# Shaping an antibody against a YCII-related protein

A glutamate sits amid aromatic and other nonpolar side chains on a helix of the target, a YCII-related domain-containing protein from Gammaproteobacteria. The binder, an antibody Fv, is modelled against this helix and the loop before it. All structures and outcomes here are computed predictions, plausible but untested by experiment.

Target sequence: MKYMLLIYNNPEQQPAYGTPEFETMMAGFFAANEKMKSDGVLVDGESLKEPQTATSVRIKAGKTETMDGPFAETREYLGGYYVVDVPDEESAIKYAEMIPSATFGTIEVRAMMDYNPAG

Starting design: VH: QVHLVQSGSELKKPGASVKVSCKASGYFSEYQLIKWVRQAPGQGLEWMGWILREYGYRAYAQGFTGRFVFSLDTSVDTAFLEISSLKTEDTGIYYCATQEQEVNEEEEGPGFALNVWGRGTLVTVSS VL: QSVLTQPPSASGTPGQSVNISCSGSSSLTDDTDVYWYQQLPGTAPKLLIYRNDKRPSGVPDRFSGSKSDTSASLAISGLRSEDEADYYCATKDDTTVSNLFGGGTKLTVL

Folding the sequences together gives this model.
């Protein structure tokens, strides 16, 4: 069963770039990624650039609207994701606990839709 | 301030093993990575990889994924490099290094710079 | 295969200025920071320049760094005999927490 691990970063709790704490955080991400790969559960994963680089798009009354920045202005911003193929949610949560953003932000664990193309 | 004290020189024959130590003293954070760098005689610096104090996570550069093992004893704040089945081409100086934040300088640190180095351990492998 | 290229040697006389180059078409980008290390004979490397152009405490201001998209340079002004050493440029990969060192430049002060 596939689960998405949505990585939300809290800028107020993130270690500052170049500090030993930041380096430790990056090592933790590397180790989590290597563990998921070696266990054979990692399906996909990507990091996103800072939310300030985002462009939000919607169609309103048939017209495209764009705005600089992320759609939601929250304390925690989407920073990336993993997709894992594991037996159950408990297993997905165990992998989520390895991701440094579980400490410095939040990991949202959500089951992915299982589409059957025969239907 | 962190200081890294490395073990003394080693003279070994091919096929033997060696264990180099790197003791951290002074202020020591549970966040620290200990990095390893090799320098063969007359050659440049070569990245070997790292071990993270917390959880024992480690990574090895390409070419160091076999006979080279990083370990850590947190009870004495000492990192180790063990090289098994020694070859003559393993001869060189082995450095441990880490990053330390300069107090009250900037919010941003030195960006993974290696600003704390041990003095190095010479390992000589000859028949 | 990523490579940082440095001249194998450089030389100067006391009081002069010298530049040591570091280039890497695939290893240096806009998002890449460059670091410089000094290795005096018989000693461990010492951080000289971090994040392209910044000096740690205790490094004299006669050492300076600069970086463009595909190259970096270490400048040493007011050259002194104690500057005779090997100089290494380096980059990092934040994702793997790894370093890539240049081949080094032996500076001779004549």
């Amino acid at each position: 069963m596939k689960y998405m691990l949505l990585i939300y970063n809290n800028p107020e709790q993130q270690p500052a770039y170049g500090t030993p704490e930041f380096e430790t955080m990056m090592a933790g991400f590397f180790a989590a990624n290597e563990k998921m790969k070696s266990d054979g559960v990692l399906v996909d994963g990507e990091s996103l650039k800072e939310p300030q680089t985002a462009t939000s798009v919607r169609i309103k009354a048939g017209k495209t609207e764009t705005m600089d920045g992320p759609f939601a202005e929250t304390r925690e911003y989407l920073g990336g994701y993993y997709v894992v193929d594991v037996p159950d949610e408990e297993s997905a949560i165990k992998y989520a606990e390895m991701i440094p953003s579980a400490t410095f932000g939040t990991i949202e664990v959500r089951a992915m839709m299982d589409y059957n193309p025969a239907g | 301030q962190v200081h890294l004290v490395q073990s003394g020189s080693e003279l070994k024959k091919p096929g033997a093993s060696v264990k180099v130590s790197c003791k951290a003293s002074g202020y020591f954070s549970e966040y620290q990575l200990i990095k390893w760098v090799r320098q063969a005689p007359g050659q440049g610096l070569e990245w070997m990889g790292w071990i993270l104090r917390e959880y024992g996570y480690r990574a090895y550069a390409q070419g160091f994924t076999g006979r080279f093992v990083f370990s850590l004893d947190t009870s004495v704040d000492t990192a180790f490099l063990e090289i098994s089945s020694l070859k003559t081409e393993d001869t060189g100086i082995y450095y441990c290094a880490t990053q330390e934040q300069e107090v009250n300088e900037e919010e941003e640190g030195p960006g993974f710079a290696l600003n704390v180095w041990g003095r190095g351990t010479l390992v000589t492998v000859s028949s | 295969q990523s490579v940082l290229t440095q001249p194998p040697s450089a030389s100067g006389t006391p009081g002069q200025s010298v530049n040591i180059s570091c280039s890497g078409s695939s290893s240096l980008t806009d998002d890449t920071d460059v670091y410089w290390y000094q290795q005096l004979p018989g000693t461990a490397p010492k951080l000289l320049i971090y994040r392209n152009d910044k000096r740690p405490s205790g490094v004299p201001d006669r050492f300076s760094g600069s970086k463009s998209d595909t190259s970096a340079s270490l400048a040493i002004s007011g050259l002194r005999s104690e500057d005779e050493a090997d100089y290494y440029c380096a980059t990092k990969d934040d994702t793997t927490v790894s370093n890539l060192f240049g081949g080094g430049t032996k500076l001779t002060v004549l």

H: and L: mark the binder's heavy and light chains, each numbered sequentially, and target residues have no prefix. Each mutant is made from the working design, the best so far, and compared with it.

## H:W50->Y and L:T95->Y

H:W50 rests against target A27 and F30, while L:T95 only grazes M26 and F30. What happens when both become tyrosine?

Result: Predicted affinity decreases sharply, and the mutant has no reliable modelled placement. The smaller ring may cover A27 and F30 less well, or the added bulk at L:95 may crowd them.

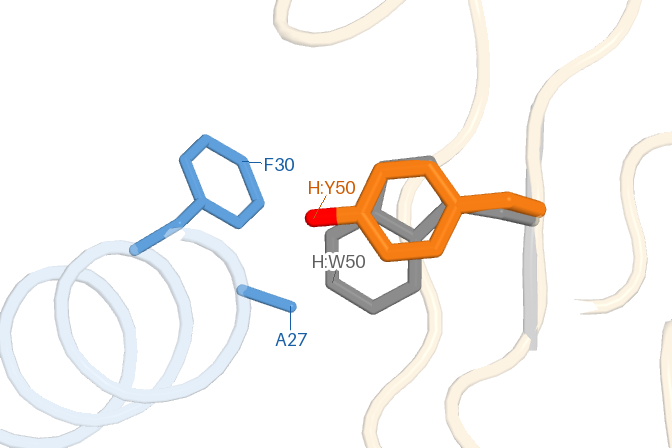
H:W50->Y is overlaid on the earlier pose, with the old side chain gray, the new one orange, and target A27 and F30 blue. Throughout, dashed lines are the polar contacts of just the one model drawn; the text counts only contacts that most of the models share.

## H:W50->K and H:Q99->L

H:Q99 hydrogen-bonds to the target's G18 backbone and lies against P20. How does leucine fare there, with lysine replacing H:W50 over A27 and F30?

Result: The predicted effect is strongly negative, leaving no trustworthy pose. A charge on a nonpolar patch is a plausible cause, although leucine also gives up the glutamine's hydrogen bond.

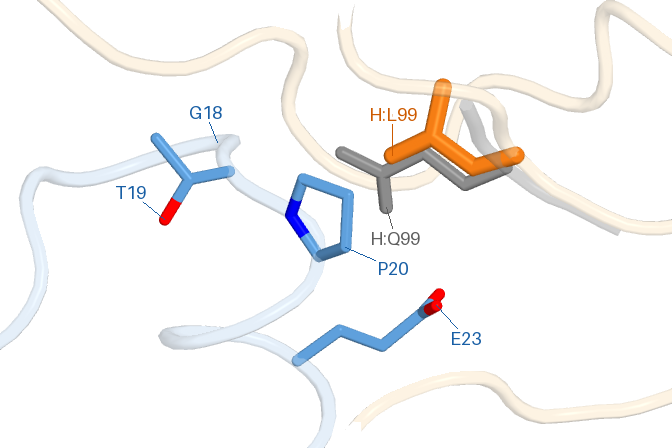
H:Q99->L is superimposed on the earlier pose beside target G18, T19, P20 and E23.

## H:Y57->F and L:D94->N

H:Y57 touches target A31, and L:D94 brushes Y17 and M26. What follows from removing the former's hydroxyl and the latter's charge?

Result: The mutant underperforms in silico. Both positions keep their contacts, but the H:G109 backbone and H-bond donor L:K92 lose their hydrogen bonds to Y17. The cost may therefore be indirect, through a disturbed fit around the target loop.

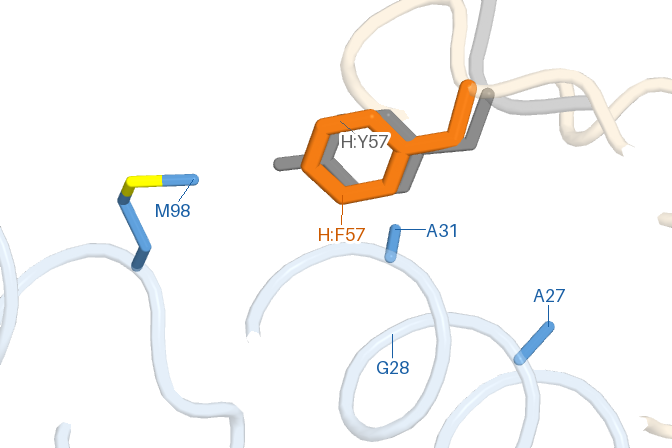
H:Y57->F appears with target A27, G28, A31 and M98.

## H:K35->Y and L:K92->V

H:K35 forms a salt bridge with target E23, and L:K92 hydrogen-bonds to Y17. How do uncharged replacements compare?

Result: They are predicted to be severely damaging, and no convincing complex emerges. Removing both lysines probably leaves E23 without a countercharge in the interface.

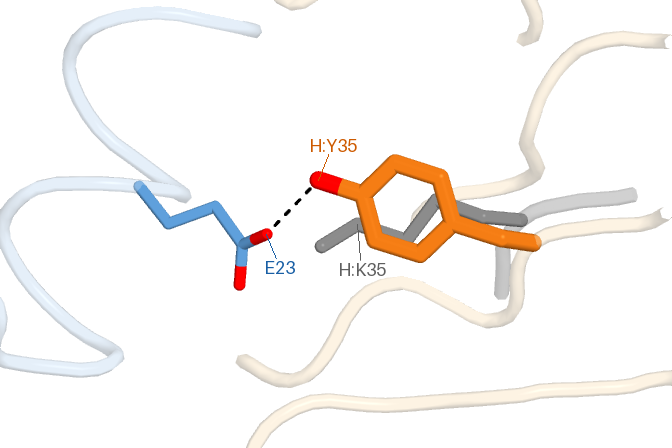
H:K35->Y is shown beside target E23.

## H:L33->R and L:R51->K

H:L33 sits against target E23 and A27, and L:R51 against Y17. What do arginine and lysine, respectively, do in their places?

Result: The pair is expected to hurt greatly, and the pose is uncertain. Arginine could in principle pair with E23, but may be too long and polar for the space by A27. The light-chain replacement could also contribute.

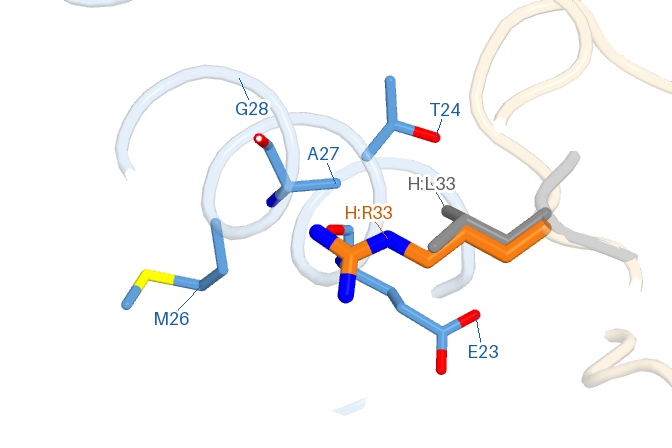
H:L33->R is laid onto the earlier pose near target E23, T24, M26 and A27.

## H:Q99->M and H:Q101->H

Both glutamines contact target P20, and H:Q99 also bonds to the G18 backbone. What comes of introducing methionine and histidine?

Result: Predicted affinity increases, and both replacements enter the working design. H:M99 lies along T19, P20 and E23, while H:H101 meets T19 and P20 and hydrogen-bonds to E21. Elsewhere, H:L33 reaches T24 and H:Y57 reaches M98. Broader packing and the new bond likely outweigh the lost one, though neither replacement can be credited alone.

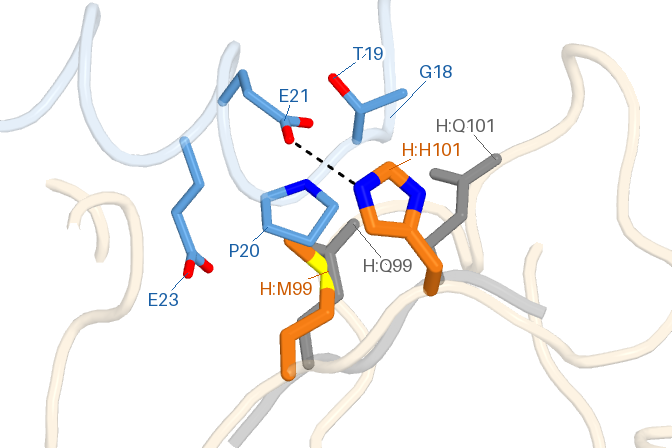
H:Q99->M and H:Q101->H are drawn with target G18, T19, P20, E21 and E23.

## L:D33->E and L:V97->T

L:D33 skims target Y17, while L:V97 nestles against E23, M26 and A27. What if the acid grows longer and the valine becomes threonine?

Result: The mutant underperforms badly in silico, with no dependable placement. Threonine resembles valine in shape but swaps a methyl for a hydroxyl, which may be costly to bury against M26 and A27. The longer acid's role is not isolated.

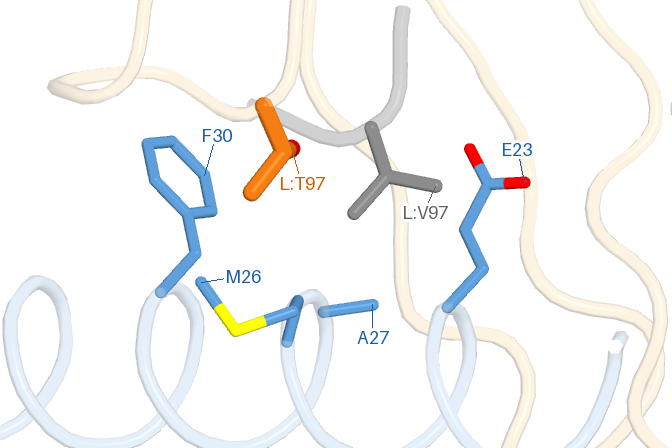
L:V97->T is seen with target E23, M26, A27 and F30.

## H:L33->N and H:P110->T

H:L33 now contacts target E23, T24 and A27, and H:P110 just reaches G18. How do small polar residues perform here?

Result: Predicted affinity decreases steeply, and the binding geometry is unresolved. Asparagine may sacrifice leucine's nonpolar fit, while losing proline may loosen CDR-H3, the third heavy-chain binding loop.

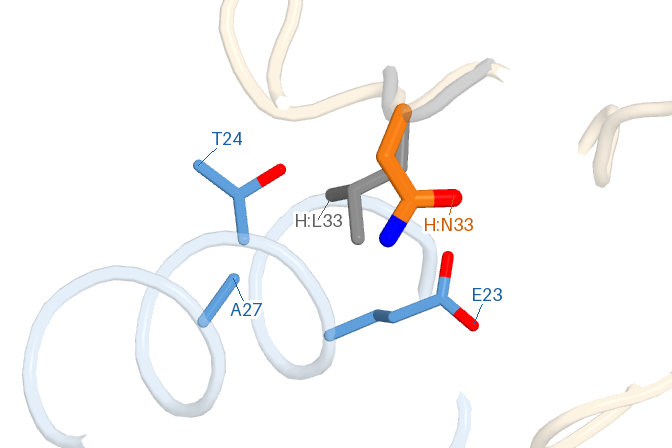
H:L33->N is overlaid on the earlier pose by target E23, T24 and A27.

## H:R58->P and L:D94->L

H:R58 makes no lasting target contact, while L:D94 hydrogen-bonds to Y17 in the working design. What is the effect of proline and leucine?

Result: The pair is predicted to be advantageous and is carried forward. L:L94 leans on Y17, and H:P58 still has no consistent contact. L:K92 trades its bond to Y17 for a salt bridge with E23, and H:L52 meets A27, while H:L33 leaves T24 and H:Y57 leaves M98. Nonpolar cover for Y17 and better charge pairing may explain the gain, although proline could also help by shaping its loop.

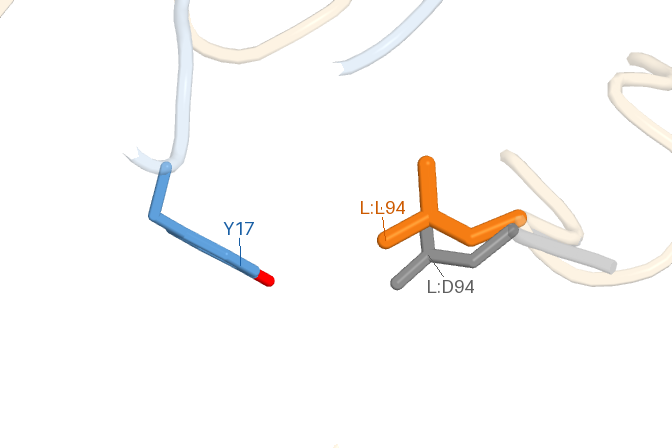
L:D94->L is pictured next to target Y17.

## H:G111->F and H:F112->V

H:G111 lightly touches target G18, and H:F112 spans Y17, G18, F22 and E23. What if the ring moves one position earlier, leaving valine behind?

Result: The predicted effect is large and negative. H:F111 finds no stable partner, and H:V112 contacts T19 and P20 instead. L:D33 gains a hydrogen bond to Y17 and L:L94 reaches F22, but H:M99 loses T19 and L:T96 loses F30. The binder seems to shift without recovering the ring's original fit.

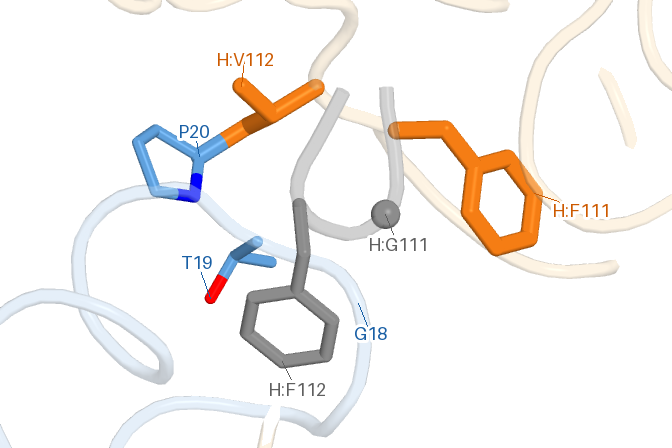
H:G111->F and H:F112->V appear with target G18, T19 and P20, the old binder laid onto the new pose.

## H:Y57->F and L:D33->E

H:Y57 rests on target A31, and L:D33 now lacks a regular contact. How do these two conservative replacements behave together?

Result: They are predicted to be tolerated, with no clear change, so the working design stays. H:F57 covers F30, A31 and E34, L:E33 grazes Y17, and H:Y31 takes over contact with T24 from H:Q32. The wider contacts bring no evident benefit. Tolerance of L:E33 here suggests that L:V97->T caused the earlier predicted loss.

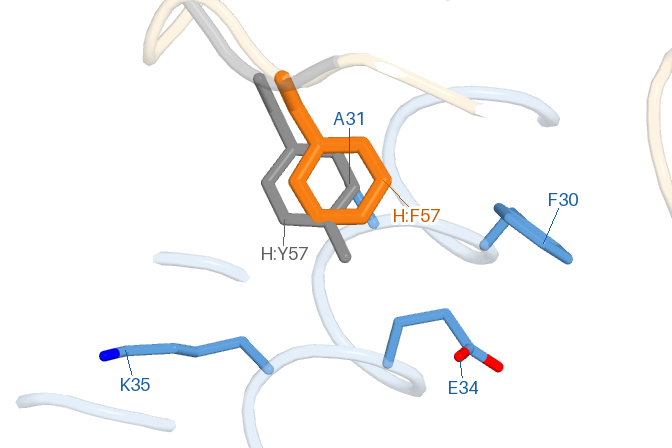
H:Y57->F is displayed with target F30, A31, E34 and K35.

## H:Q32->S, H:Y57->F and H:M99->L

H:Q32 contacts target T24, H:Y57 contacts A31, and H:M99 contacts T19 and P20. What do serine, phenylalanine and leucine make of these positions?

Result: This mutant outperforms in silico and becomes the working design. H:S32 only brushes T24, H:F57 spreads over F30, A31 and E34, and H:L99 keeps P20, while H:H101 adds packing against E21. The shorter side chains may let the loops settle better, but their separate effects are unknown. Leucine's acceptance at H:99 also points to H:W50->K as the earlier problem, albeit in a different background.

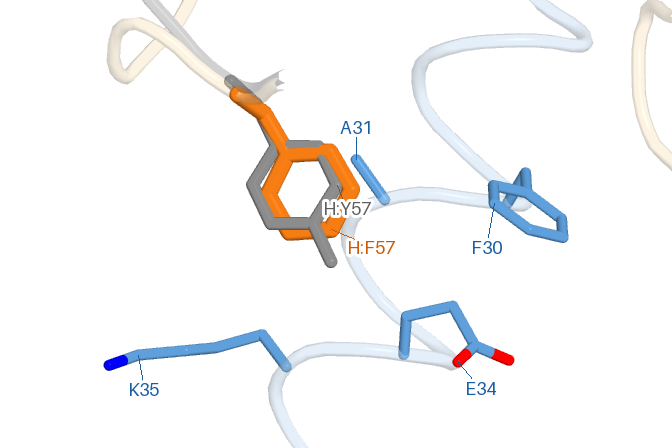
Target F30, A31, E34 and K35 are drawn around H:Y57->F.

## H:L99->I and H:G109->S

H:L99 presses on target P20, and H:G109 skims G18. What happens with a leucine isomer and an added serine side chain?

Result: The combination is expected to hurt substantially. H:I99 retains P20, H:S109 brushes G18, T19 and P20, and H:L33 regains T24, but the backbone hydrogen bond between H:G111 and G18 disappears. Either losing glycine's flexibility or branching nearer the backbone could distort CDR-H3.

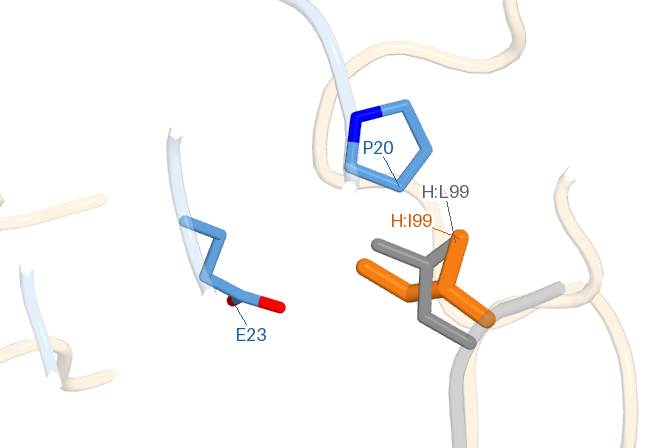
H:L99->I is shown with target P20 and E23.

## H:Y31->K and H:F57->S

H:Y31 now lies on target P20, and H:F57 on F30, A31 and E34. How do lysine and serine compare with these rings?

Result: Predicted affinity decreases. H:K31 makes a backbone hydrogen bond to T24, H:S57 scarcely reaches A31, and H:H101 loses T19. Reduced aromatic packing at either end of the site is the likely cost.

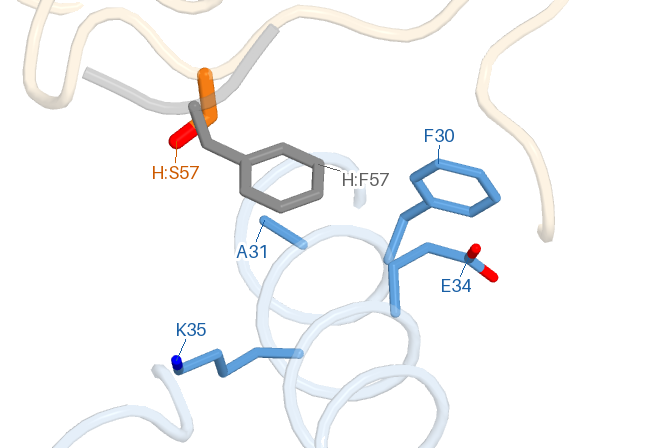
H:F57->S appears beside target F30, A31, E34 and K35.

## Which design comes out best?

The best design carries H:Q32->S, H:Y57->F, H:R58->P, H:Q99->L, H:Q101->H and L:D94->L. It far outperforms the start in silico, and its interface is modelled with confidence.

Final design: VH: QVHLVQSGSELKKPGASVKVSCKASGYFSEYSLIKWVRQAPGQGLEWMGWILREYGFPAYAQGFTGRFVFSLDTSVDTAFLEISSLKTEDTGIYYCATLEHEVNEEEEGPGFALNVWGRGTLVTVSS VL: QSVLTQPPSASGTPGQSVNISCSGSSSLTDDTDVYWYQQLPGTAPKLLIYRNDKRPSGVPDRFSGSKSDTSASLAISGLRSEDEADYYCATKDLTTVSNLFGGGTKLTVL

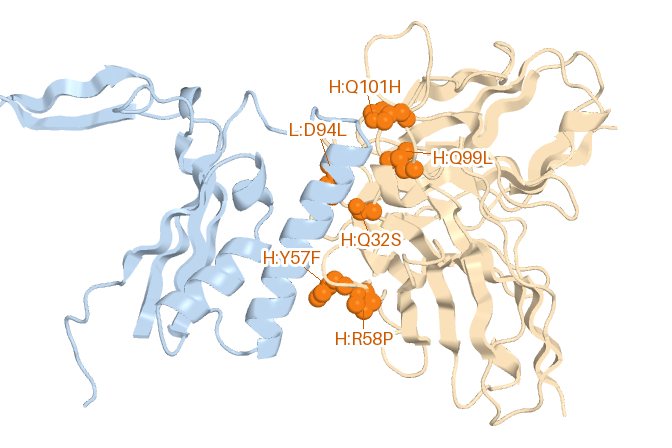
The whole final complex shows the target in pale blue and the binder in pale orange, with side chains that differ from the start as orange spheres.

## What does this target want from a binder?

Because replacements always come in groups, the preferences at single positions are inferences. Around target E23, the predictions favor lysines at H:35 and L:92 for charge pairing, with nonpolar packing from H:L33, H:F112 and L:V97. Farther along the helix, they favor aromatic rings at H:50 and H:57 over A27, F30 and A31.

Near the target loop, they favor leucine at L:94 against Y17, leucine or methionine at H:99 against P20, and histidine at H:101 bonding to E21. They also favor a CDR-H3 shape that keeps the H:G111 backbone close to G18.

The predictions argue against removing the lysines, putting polar or charged side chains on the helix's nonpolar face, shrinking the aromatic contacts, or replacing the glycines and proline from H:109 to H:111.